# Reading an antibody interface on LSm8

The surface this antibody Fv covers is built mostly from β-strands, with a little adjoining loop, and mixes hydrophobic side chains with acidic and basic ones. It belongs to the U6 snRNA-associated Sm-like protein LSm8 from Ustilaginomycotina. Every structure and binding outcome described here is a computed prediction, and none is a measurement.

Target sequence: MSALQQYLDQHVLVITQDGRVIVGTLRGSDAVGSIILASSVERIFSADEGVEEVPLGLYILRGDSICLVGPVDADKDKDVDWSQVMAEPIPETRHV

Starting Fv: VH: QITLKESGPTLVKPTQTLTLTCTFSGFSSEEERGLASWIRQPPGKALEWLASITNKDEKTYNPSLKSRLTVTKDTSKNQVVLTMTNMDPVDTATYYCARALNPARDYWGQGTLVTVSS VL: DIQMTQSPSSLSTSVGDRVTITCRASQDIYRFLAWYQQKPGKAPKLLIYDATTLQSGVASRFSGSGSGTDFTFTISSLQPEDVATYFCQQLRKPPYTFGQGTKLEIK

In silico complex, binder last:
Amino acid sequence: MSALQQYLDQHVLVITQDGRVIVGTLRGSDAVGSIILASSVERIFSADEGVEEVPLGLYILRGDSICLVGPVDADKDKDVDWSQVMAEPIPETRHV
Amino acid sequence: QITLKESGPTLVKPTQTLTLTCTFSGFSSEEERGLASWIRQPPGKALEWLASITNKDEKTYNPSLKSRLTVTKDTSKNQVVLTMTNMDPVDTATYYCARALNPARDYWGQGTLVTVSS
Amino acid sequence: DIQMTQSPSSLSTSVGDRVTITCRASQDIYRFLAWYQQKPGKAPKLLIYDATTLQSGVASRFSGSGSGTDFTFTISSLQPEDVATYFCQQLRKPPYTFGQGTKLEIK
């Protein structure tokens, strides 16, 4: 049983090795850690503008691009006005 | 196997309303269709995105055309419908439906040529 | 609206040659760029998404690079079946605009 099975059909946040923040509903995973997200968006952070949410829809993330997956409370997440949030982008975390 | 097919008239007179239907096949449920898009291509010209609709009925339109466009879906028939009012000869194009602008899978219909002339 | 400027408009080269096509966006689109191949009378086929990620089932001779405003599509060794028109598309903001295309031919 994969470590991600407990998050199936839940709202999750994913951080990629190159610093992207992607939020969506986990619909599947495979043995090498790739995941399928539904209704997904990428959140783009910057120090001087509010967060932009770019819709991705149904999106596959390859296991080797994933740094972190964690659950998100969808109701609390909706209560945040992301257009008012300013923060530095996450730096690339990939190690070669 | 997933397929998309556009259907509707191939000849339309100026000022008439165009209605195109995209039928999705190869699904047992509508959830896996994701986002549907309409895109057109005038002969010899660039592709132009027209509209998108999600399975949650969220709709997005090209701002330059939004007063003329309506996109709807009928999940019981696995169909997405585009309506475009006040057709003009410059709207002559091949009209495509496609699943999702940026998913892991990209499924396009074969396209349908719509000619607008008197 | 985000403008996508593609170059060259057409290209004629030989089998086995390296092919390079560029797209420039009028504003930052991060990595939200796709490359498509379109053969006459057919719908576009997605080759590359997220600027650099090869679509499943697409030959490894195709690649993409770049981010921000400047993007490059490469065919490492041109094959006869690669004769087509190639388009980029930005996917950051509606309207999701396409480049005008590059027609690729073999000498």
């Amino acid at each position: 049983m994969s470590a991600l099975q407990q998050y199936l059909d839940q709202h999750v946040l994913v951080i990629t090795q190159d610093g992207r923040v992607i939020v969506g509903t986990l619909r599947g995973s495979d043995a090498v850690g790739s995941i399928i997200l539904a209704s997904s968006v990428e959140r783009i952070f910057s120090a001087d503008e509010g967060v932009e949410e770019v819709p991705l829809g149904l999106y596959i993330l390859r296991g080797d691009s994933i740094c972190l997956v964690g659950p998100v409370d969808a109701d609390k997440d909706k209560d945040v006005d992301w257009s008012q949030v300013m923060a530095e982008p996450i730096p690339e975390t990939r190690h070669v | 196997q997933i397929t998309l097919k556009e259907s509707g008239p191939t000849l339309v007179k100026p000022t008439q309303t165009l209605t195109l239907t995209c039928t999705f096949s190869g699904f047992s449920s509508e959830e896996e269709r994701g986002l549907a898009s309409w895109i057109r291509q005038p002969p010899g010209k660039a592709l132009e995105w027209l509209a998108s609709i999600t399975n949650k009925d969220e709709k997005t339109y090209n701002p330059s055309l939004k007063s003329r466009l309506t996109v709807t879906k009928d999940t019981s028939k696995n169909q997405v419908v585009l309506t475009m009012t006040n057709m003009d000869p410059v709207d002559t194009a091949t009209y495509y439906c496609a699943r999702a602008l940026n998913p892991a899978r990209d499924y396009w219909g074969q396209g349908t040529l719509v000619t607008v002339s008197s | 609206d985000i403008q996508m400027t593609q170059s060259p408009s057409s290209l004629s080269t030989s089998v086995g040659d390296r092919v390079t096509i560029t797209c420039r966006a009028s504003q930052d689109i991060y990595r939200f760029l796709a490359w498509y191949q379109q053969k006459p009378g057919k719908a576009p086929k997605l080759l590359i998404y997220d600027a650099t990620t090869l679509q499943s089932g697409v030959a490894s001779r195709f690649s993409g690079s770049g981010s921000g405003t400047d993007f490059t599509f490469t065919i490492s060794s041109l094959q006869p079946e690669d004769v087509a028109t190639y388009f980029c598309q930005q996917l950051r903001k509606p309207p999701y605009t396409f480049g005008q295309g590059t027609k690729l031919e073999i000498k």

Residues are numbered sequentially along each chain, not by an antibody scheme, and antibody positions are labelled heavy or light.

In the starting model, light Y30 rests on target I44, and light F32 lies against target E42, I44 and V54. Salt bridges join light R31 to target D18 and E42, light D50 to target R20, and light R92 to target E52. Each design is built on and compared with the reference, the best design so far, which at first is the starting Fv.

## The heavy-chain CDR-H1 and CDR-H2 loops

Heavy E31I comes out behind in the prediction. The glutamate has no consistent target partner in the starting model, yet with isoleucine the Fv cannot be placed reliably. The contacts do not explain this loss, and the glutamate stays.

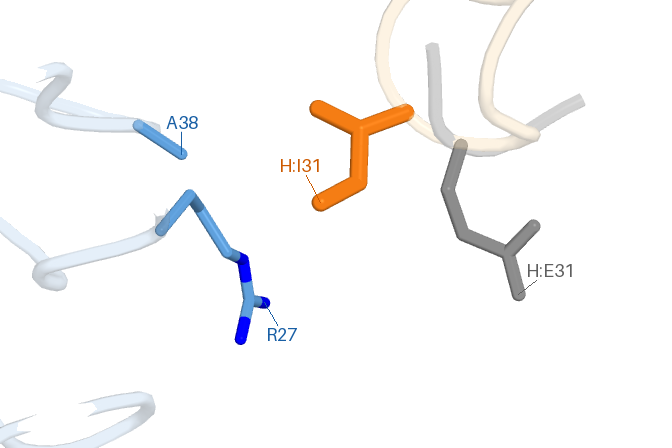
Heavy E31I is overlaid on the reference pose near target R27 and A38, with the old side chain gray, the new one orange and target residues blue. In every panel, a dashed line is a polar contact in that particular model; the text goes by what most predictions agree on, which may be fewer bonds.

With heavy L35D + heavy K56D, predicted binding is much stronger. Heavy L35 has no lasting contact, whereas the aspartate hydrogen-bonds to the backbone of target L58. Heavy K56 only grazes target S39, while its replacement hydrogen-bonds to that serine and forms a salt bridge with target R27. Light Y30 also gains a hydrogen bond to target E52.

Carboxylates plausibly suit both sites, since they accept hydrogen bonds and can pair with an arginine that lysine would repel. Because the substitutions arrive together, neither can take the credit alone. This design becomes the reference.

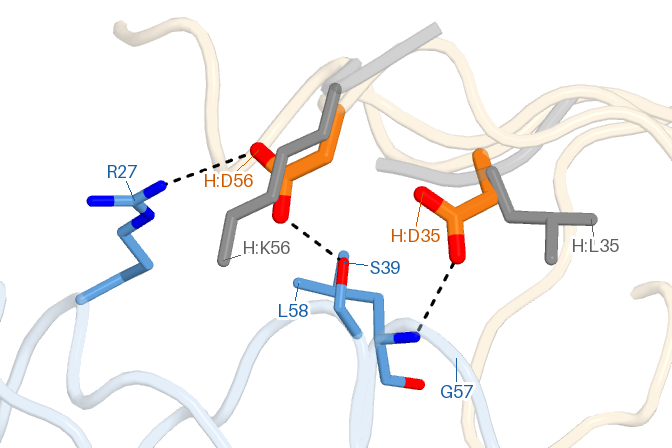
Heavy L35D + heavy K56D is shown with target R27, S39, G57 and L58, the old binder overlaid on the new pose.

## CDR-L1 and the base of CDR-H3

Light Y30D falls far behind in the prediction and is dropped. The tyrosine covers target I44 and hydrogen-bonds to target E52, but the aspartate variant has no dependable bound arrangement. A short acid probably covers the isoleucine poorly and brings negative charge close to the glutamate.

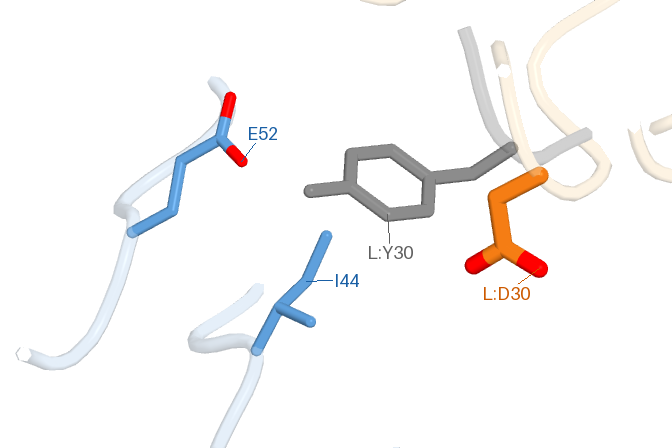
Light Y30D is shown beside target I44 and E52.

For heavy R105L, predicted binding is stronger. Neither the arginine nor the leucine at this CDR-H3 position keeps any contact with the target, so the contacts offer no explanation. The leucine is carried forward in the new reference.

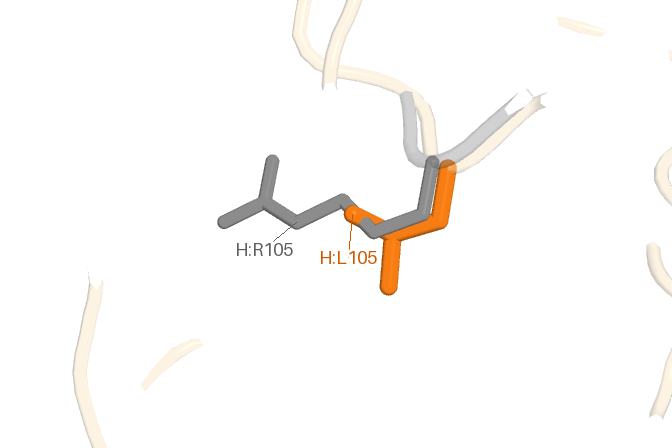
Heavy R105L is shown, with no target residue near enough to draw.

Light Y30H leaves predicted binding about the same. Histidine still rests on target I44 but lacks the tyrosine's hydrogen bond to target E52. Taken with the aspartate result, this suggests that a ring over the isoleucine matters more than the hydrogen bond. The reference keeps tyrosine.

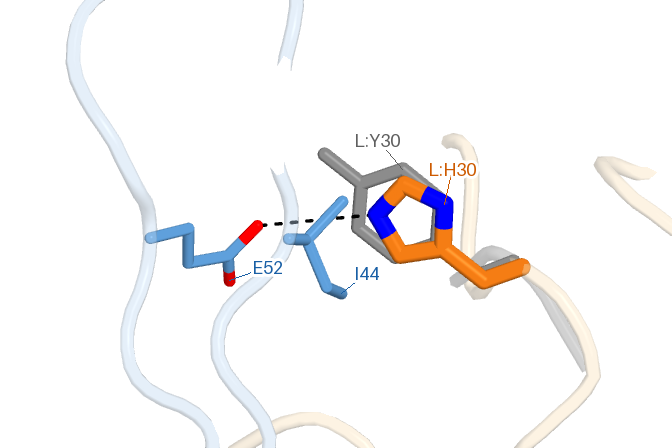
Light Y30H is shown with target I44 and E52.

Light F32S makes predicted binding much weaker. In the reference, the phenylalanine lies across target E42, I44, V54 and L56, and with serine the model no longer settles on a convincing complex. A small polar side chain probably leaves this largely hydrophobic patch uncovered. Phenylalanine is retained.

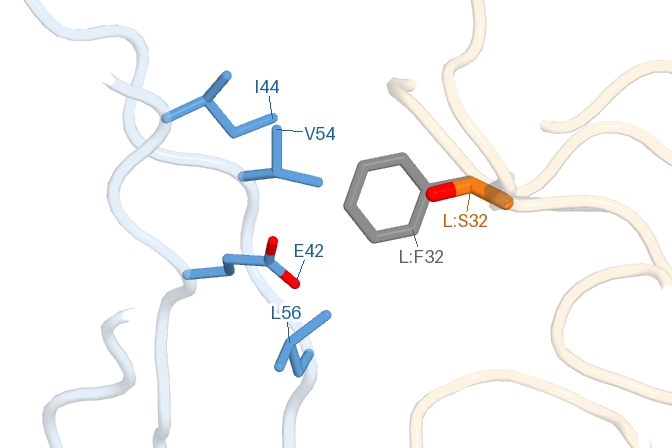
Light F32S is overlaid on the reference pose with target E42, I44, V54 and L56.

## Around the target segment from L58 to I60

Heavy D56Y + heavy N102I comes out far behind in the prediction. Heavy Y56 hydrogen-bonds to target R27 and leans on target R27 and A38, replacing the aspartate's salt bridge and its bond to target S39. Heavy N102 makes a backbone-to-backbone hydrogen bond with target L58, sits against target Y59 and hydrogen-bonds to the backbone of target I60. Isoleucine merely brushes those residues.

A salt bridge gained between light D50 and target R20 does not make up the difference. Losing the backbone bonds is a plausible cause, although either substitution could contribute. Neither is kept.

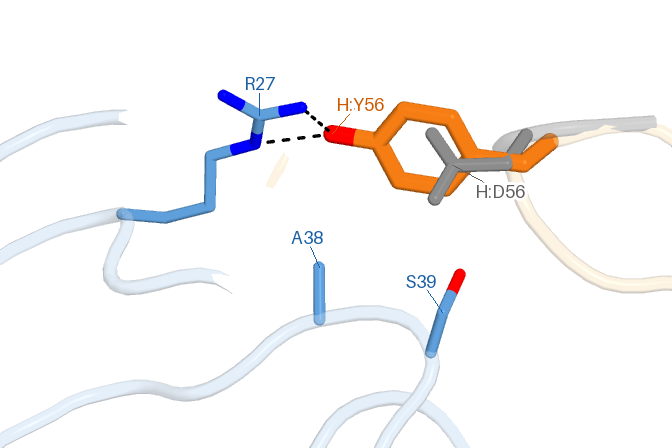
Heavy D56Y is shown with target R27, A38 and S39.

Predicted binding is much weaker for heavy N102E + light F32M. The pair alters both the asparagine along target L58 to I60 and the ring on the patch around target I44, and the resulting placement is too uncertain to read contacts from. Glutamate is longer than asparagine and charged, while methionine lacks a flat aromatic face. Their effects cannot be separated, and the reference stands.

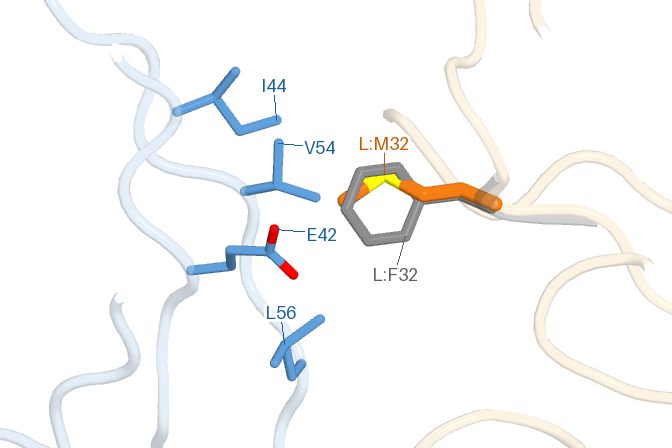
Light F32M is overlaid on the reference pose beside target E42, I44, V54 and L56.

Heavy N102D, on its own, lands far behind in the prediction. Aspartate has nearly the shape of asparagine, yet the defined fit against target L58, Y59 and I60 gives way to an unreliable model. An amide can donate a hydrogen bond to a backbone carbonyl, whereas a carboxylate cannot and is also costly to bury. The site therefore seems to need a neutral donor, and asparagine stays.

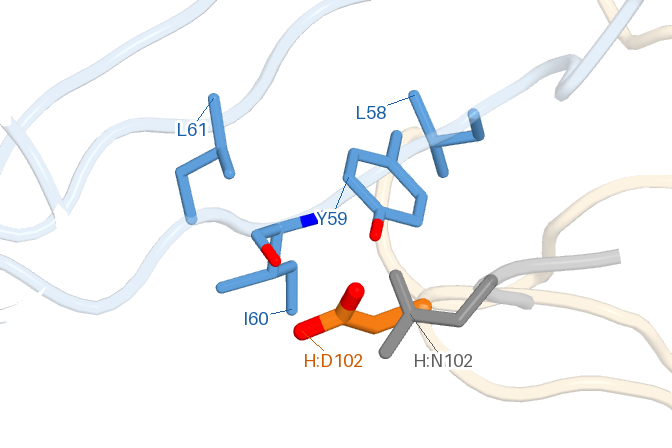
Heavy N102D is shown with target L58, Y59, I60 and L61.

## Polar contacts of CDR-L3, CDR-H2 and CDR-H1

Light R92Y comes out about level in the prediction. The arginine's salt bridge to target E52 is replaced by a hydrogen bond, and the tyrosine ring lies against target E52 and V54. Light K93 takes up a salt bridge with target E52, while light Y30 loses its bond to that residue and heavy D56 loses its bridge to target R27. Gains and losses appear to cancel, and the substitution is not carried forward.

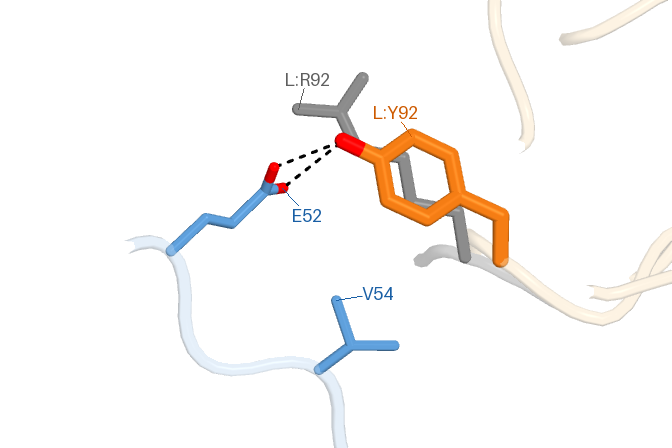
Light R92Y is shown next to target E52 and V54.

With heavy D56N, predicted binding is essentially unchanged. Asparagine preserves the hydrogen bond to target S39 but gives up the salt bridge to target R27, and light Y30 loses its bond to target E52. The negative charge thus looks dispensable. What aspartate and asparagine share, unlike the lysine and tyrosine seen here, is small size and a hydrogen bond to the serine. The reference keeps aspartate.

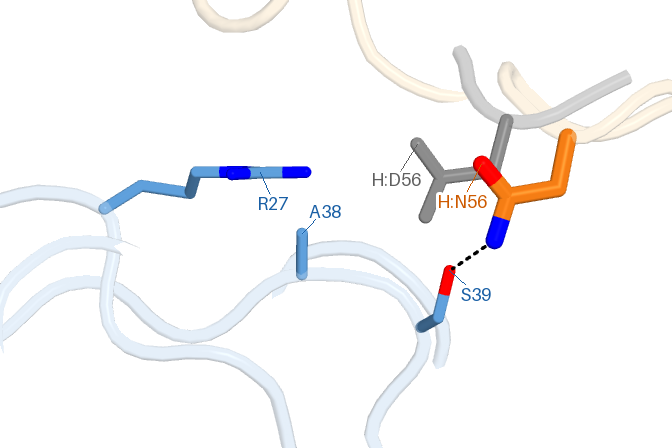
Heavy D56N is shown with target R27, A38 and S39.

Heavy D35K + heavy E58H gives much weaker predicted binding. The hydrogen bond from heavy D35 to the backbone of target L58 disappears, as does the glancing contact of heavy E58 with target S39, and neither new side chain finds a regular partner. Heavy D56 also loses its salt bridge to target R27, while light D50 gains one to target R20. Lysine's side chain cannot accept a hydrogen bond, which may explain the loss, but the histidine could share the blame. Both are discarded.

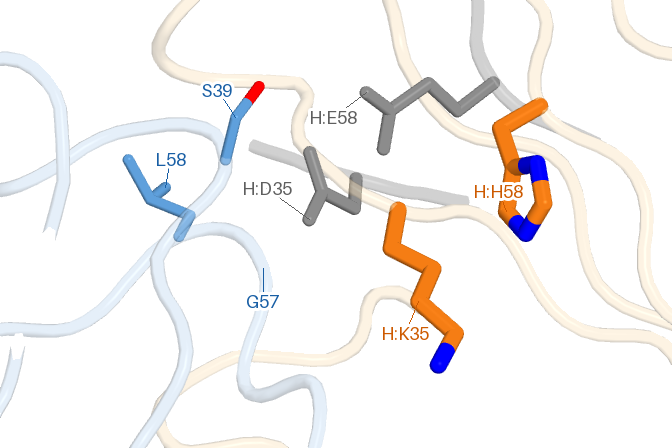
Heavy D35K + heavy E58H is shown with target S39, G57 and L58.

## CDR-H3 and CDR-L1 on the target's strands

Heavy L101Q roughly ties with the reference in the prediction. Leucine and glutamine both lie against target L58 and I60. Glutamine's methylene groups presumably supply enough of the same contact, so some polarity seems tolerable here. Leucine remains.

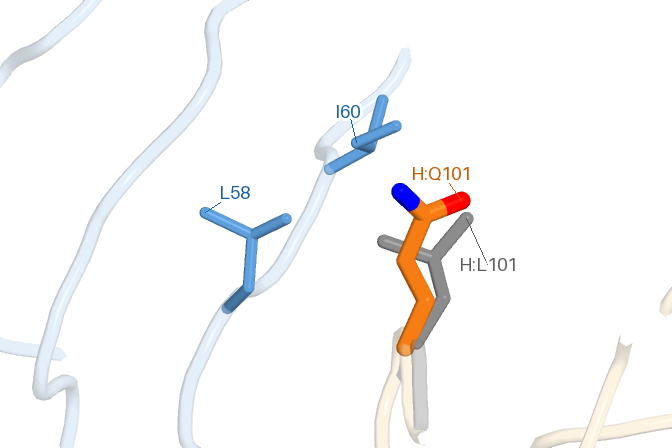
Heavy L101Q is shown against target L58 and I60.

For light R31E, predicted binding is much weaker. In the reference, the arginine forms a salt bridge with target D18 and lies against target R20 despite their like charges. The glutamate variant yields no trustworthy placement. Although an acid might seem a good partner for target R20, repulsion from nearby target D18 and E42 probably outweighs that attraction. The arginine is kept.

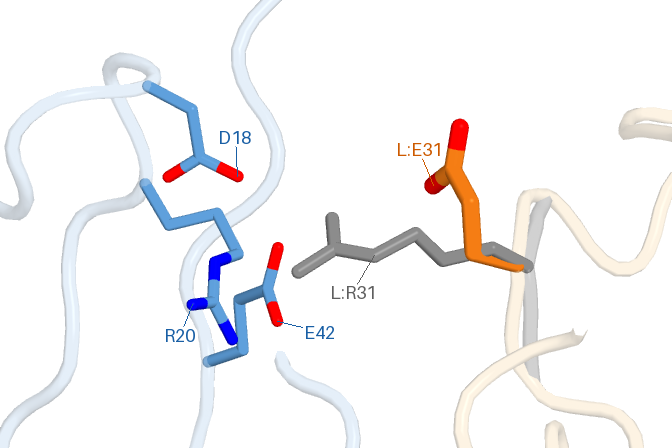
Light R31E is overlaid on the reference pose with target D18, R20 and E42.

Heavy N102D + light F32M finishes far behind in the prediction. The model is too uncertain to show what replaces the asparagine's backbone bonds or the phenylalanine's hydrophobic contacts. Since heavy N102D alone already causes a large loss, this pair says little about methionine at light position 32. The reference is unchanged.

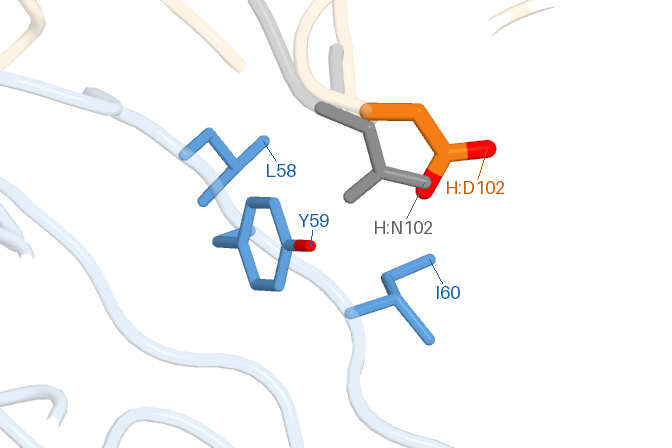
Heavy N102D is overlaid on the reference pose with target L58, Y59 and I60.

## The tip of CDR-H2

Heavy N55I comes out ahead in the prediction. The asparagine has no persistent contact, whereas isoleucine settles against target A38, and heavy D35 now presses on target L58 as well as bonding to its backbone. Covering the alanine's methyl group with a hydrophobic side chain is a likely source of the gain. This design becomes the reference.

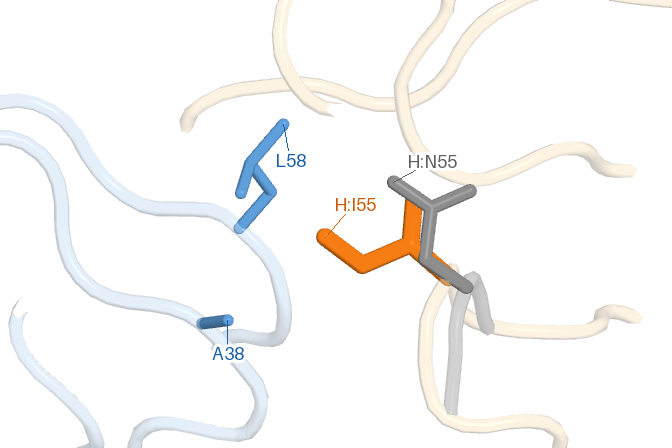
Heavy N55I is shown with target A38 and L58.

## The whole interface

The best design of the series carries heavy L35D + heavy N55I + heavy K56D + heavy R105L, with the light chain unchanged. Its predicted binding is much stronger than that of the starting Fv, and its interface is modelled with confidence.

Final Fv: VH: QITLKESGPTLVKPTQTLTLTCTFSGFSSEEERGDASWIRQPPGKALEWLASITIDDEKTYNPSLKSRLTVTKDTSKNQVVLTMTNMDPVDTATYYCARALNPALDYWGQGTLVTVSS VL: DIQMTQSPSSLSTSVGDRVTITCRASQDIYRFLAWYQQKPGKAPKLLIYDATTLQSGVASRFSGSGSGTDFTFTISSLQPEDVATYFCQQLRKPPYTFGQGTKLEIK

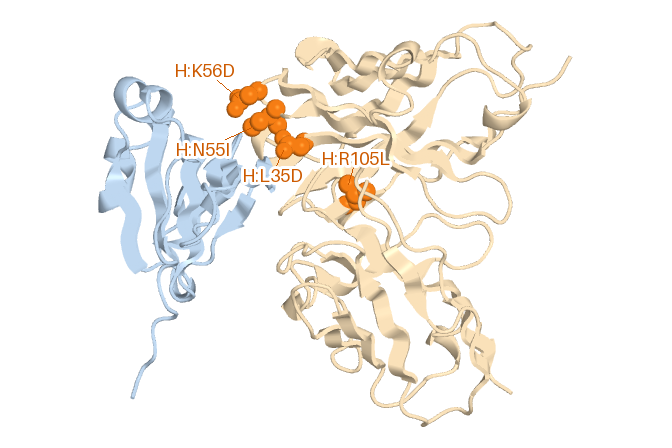
The final complex is shown with the target pale blue, the binder pale orange and the side chains that differ from the start as orange spheres.

In the heavy chain, the predictions favor a neutral amide at N102, where it bonds to the backbone of target L58 and I60. Flanking it, heavy P103 rests on target L56 and Y59, and heavy position 101 accepts leucine or glutamine. They also favor aspartate at heavy 35 together with aspartate or asparagine at heavy 56, and a hydrophobic side chain at heavy 55 over target A38. Heavy E31, which pairs with target R27 in the final model, is worth keeping. Leucine is preferred to arginine at heavy 105, for reasons the contacts do not show.

In the light chain, the predictions favor rings over the patch around target I44: phenylalanine at light 32, and tyrosine or histidine at light 30. Light 92 can face target E52 with either arginine or tyrosine. Arginine is preferred to glutamate at light 31, even though its salt bridges are absent from the final model. The clearest things to avoid, according to the predictions, are acids at heavy 102, light 30 or light 31, and a small polar side chain in place of light F32.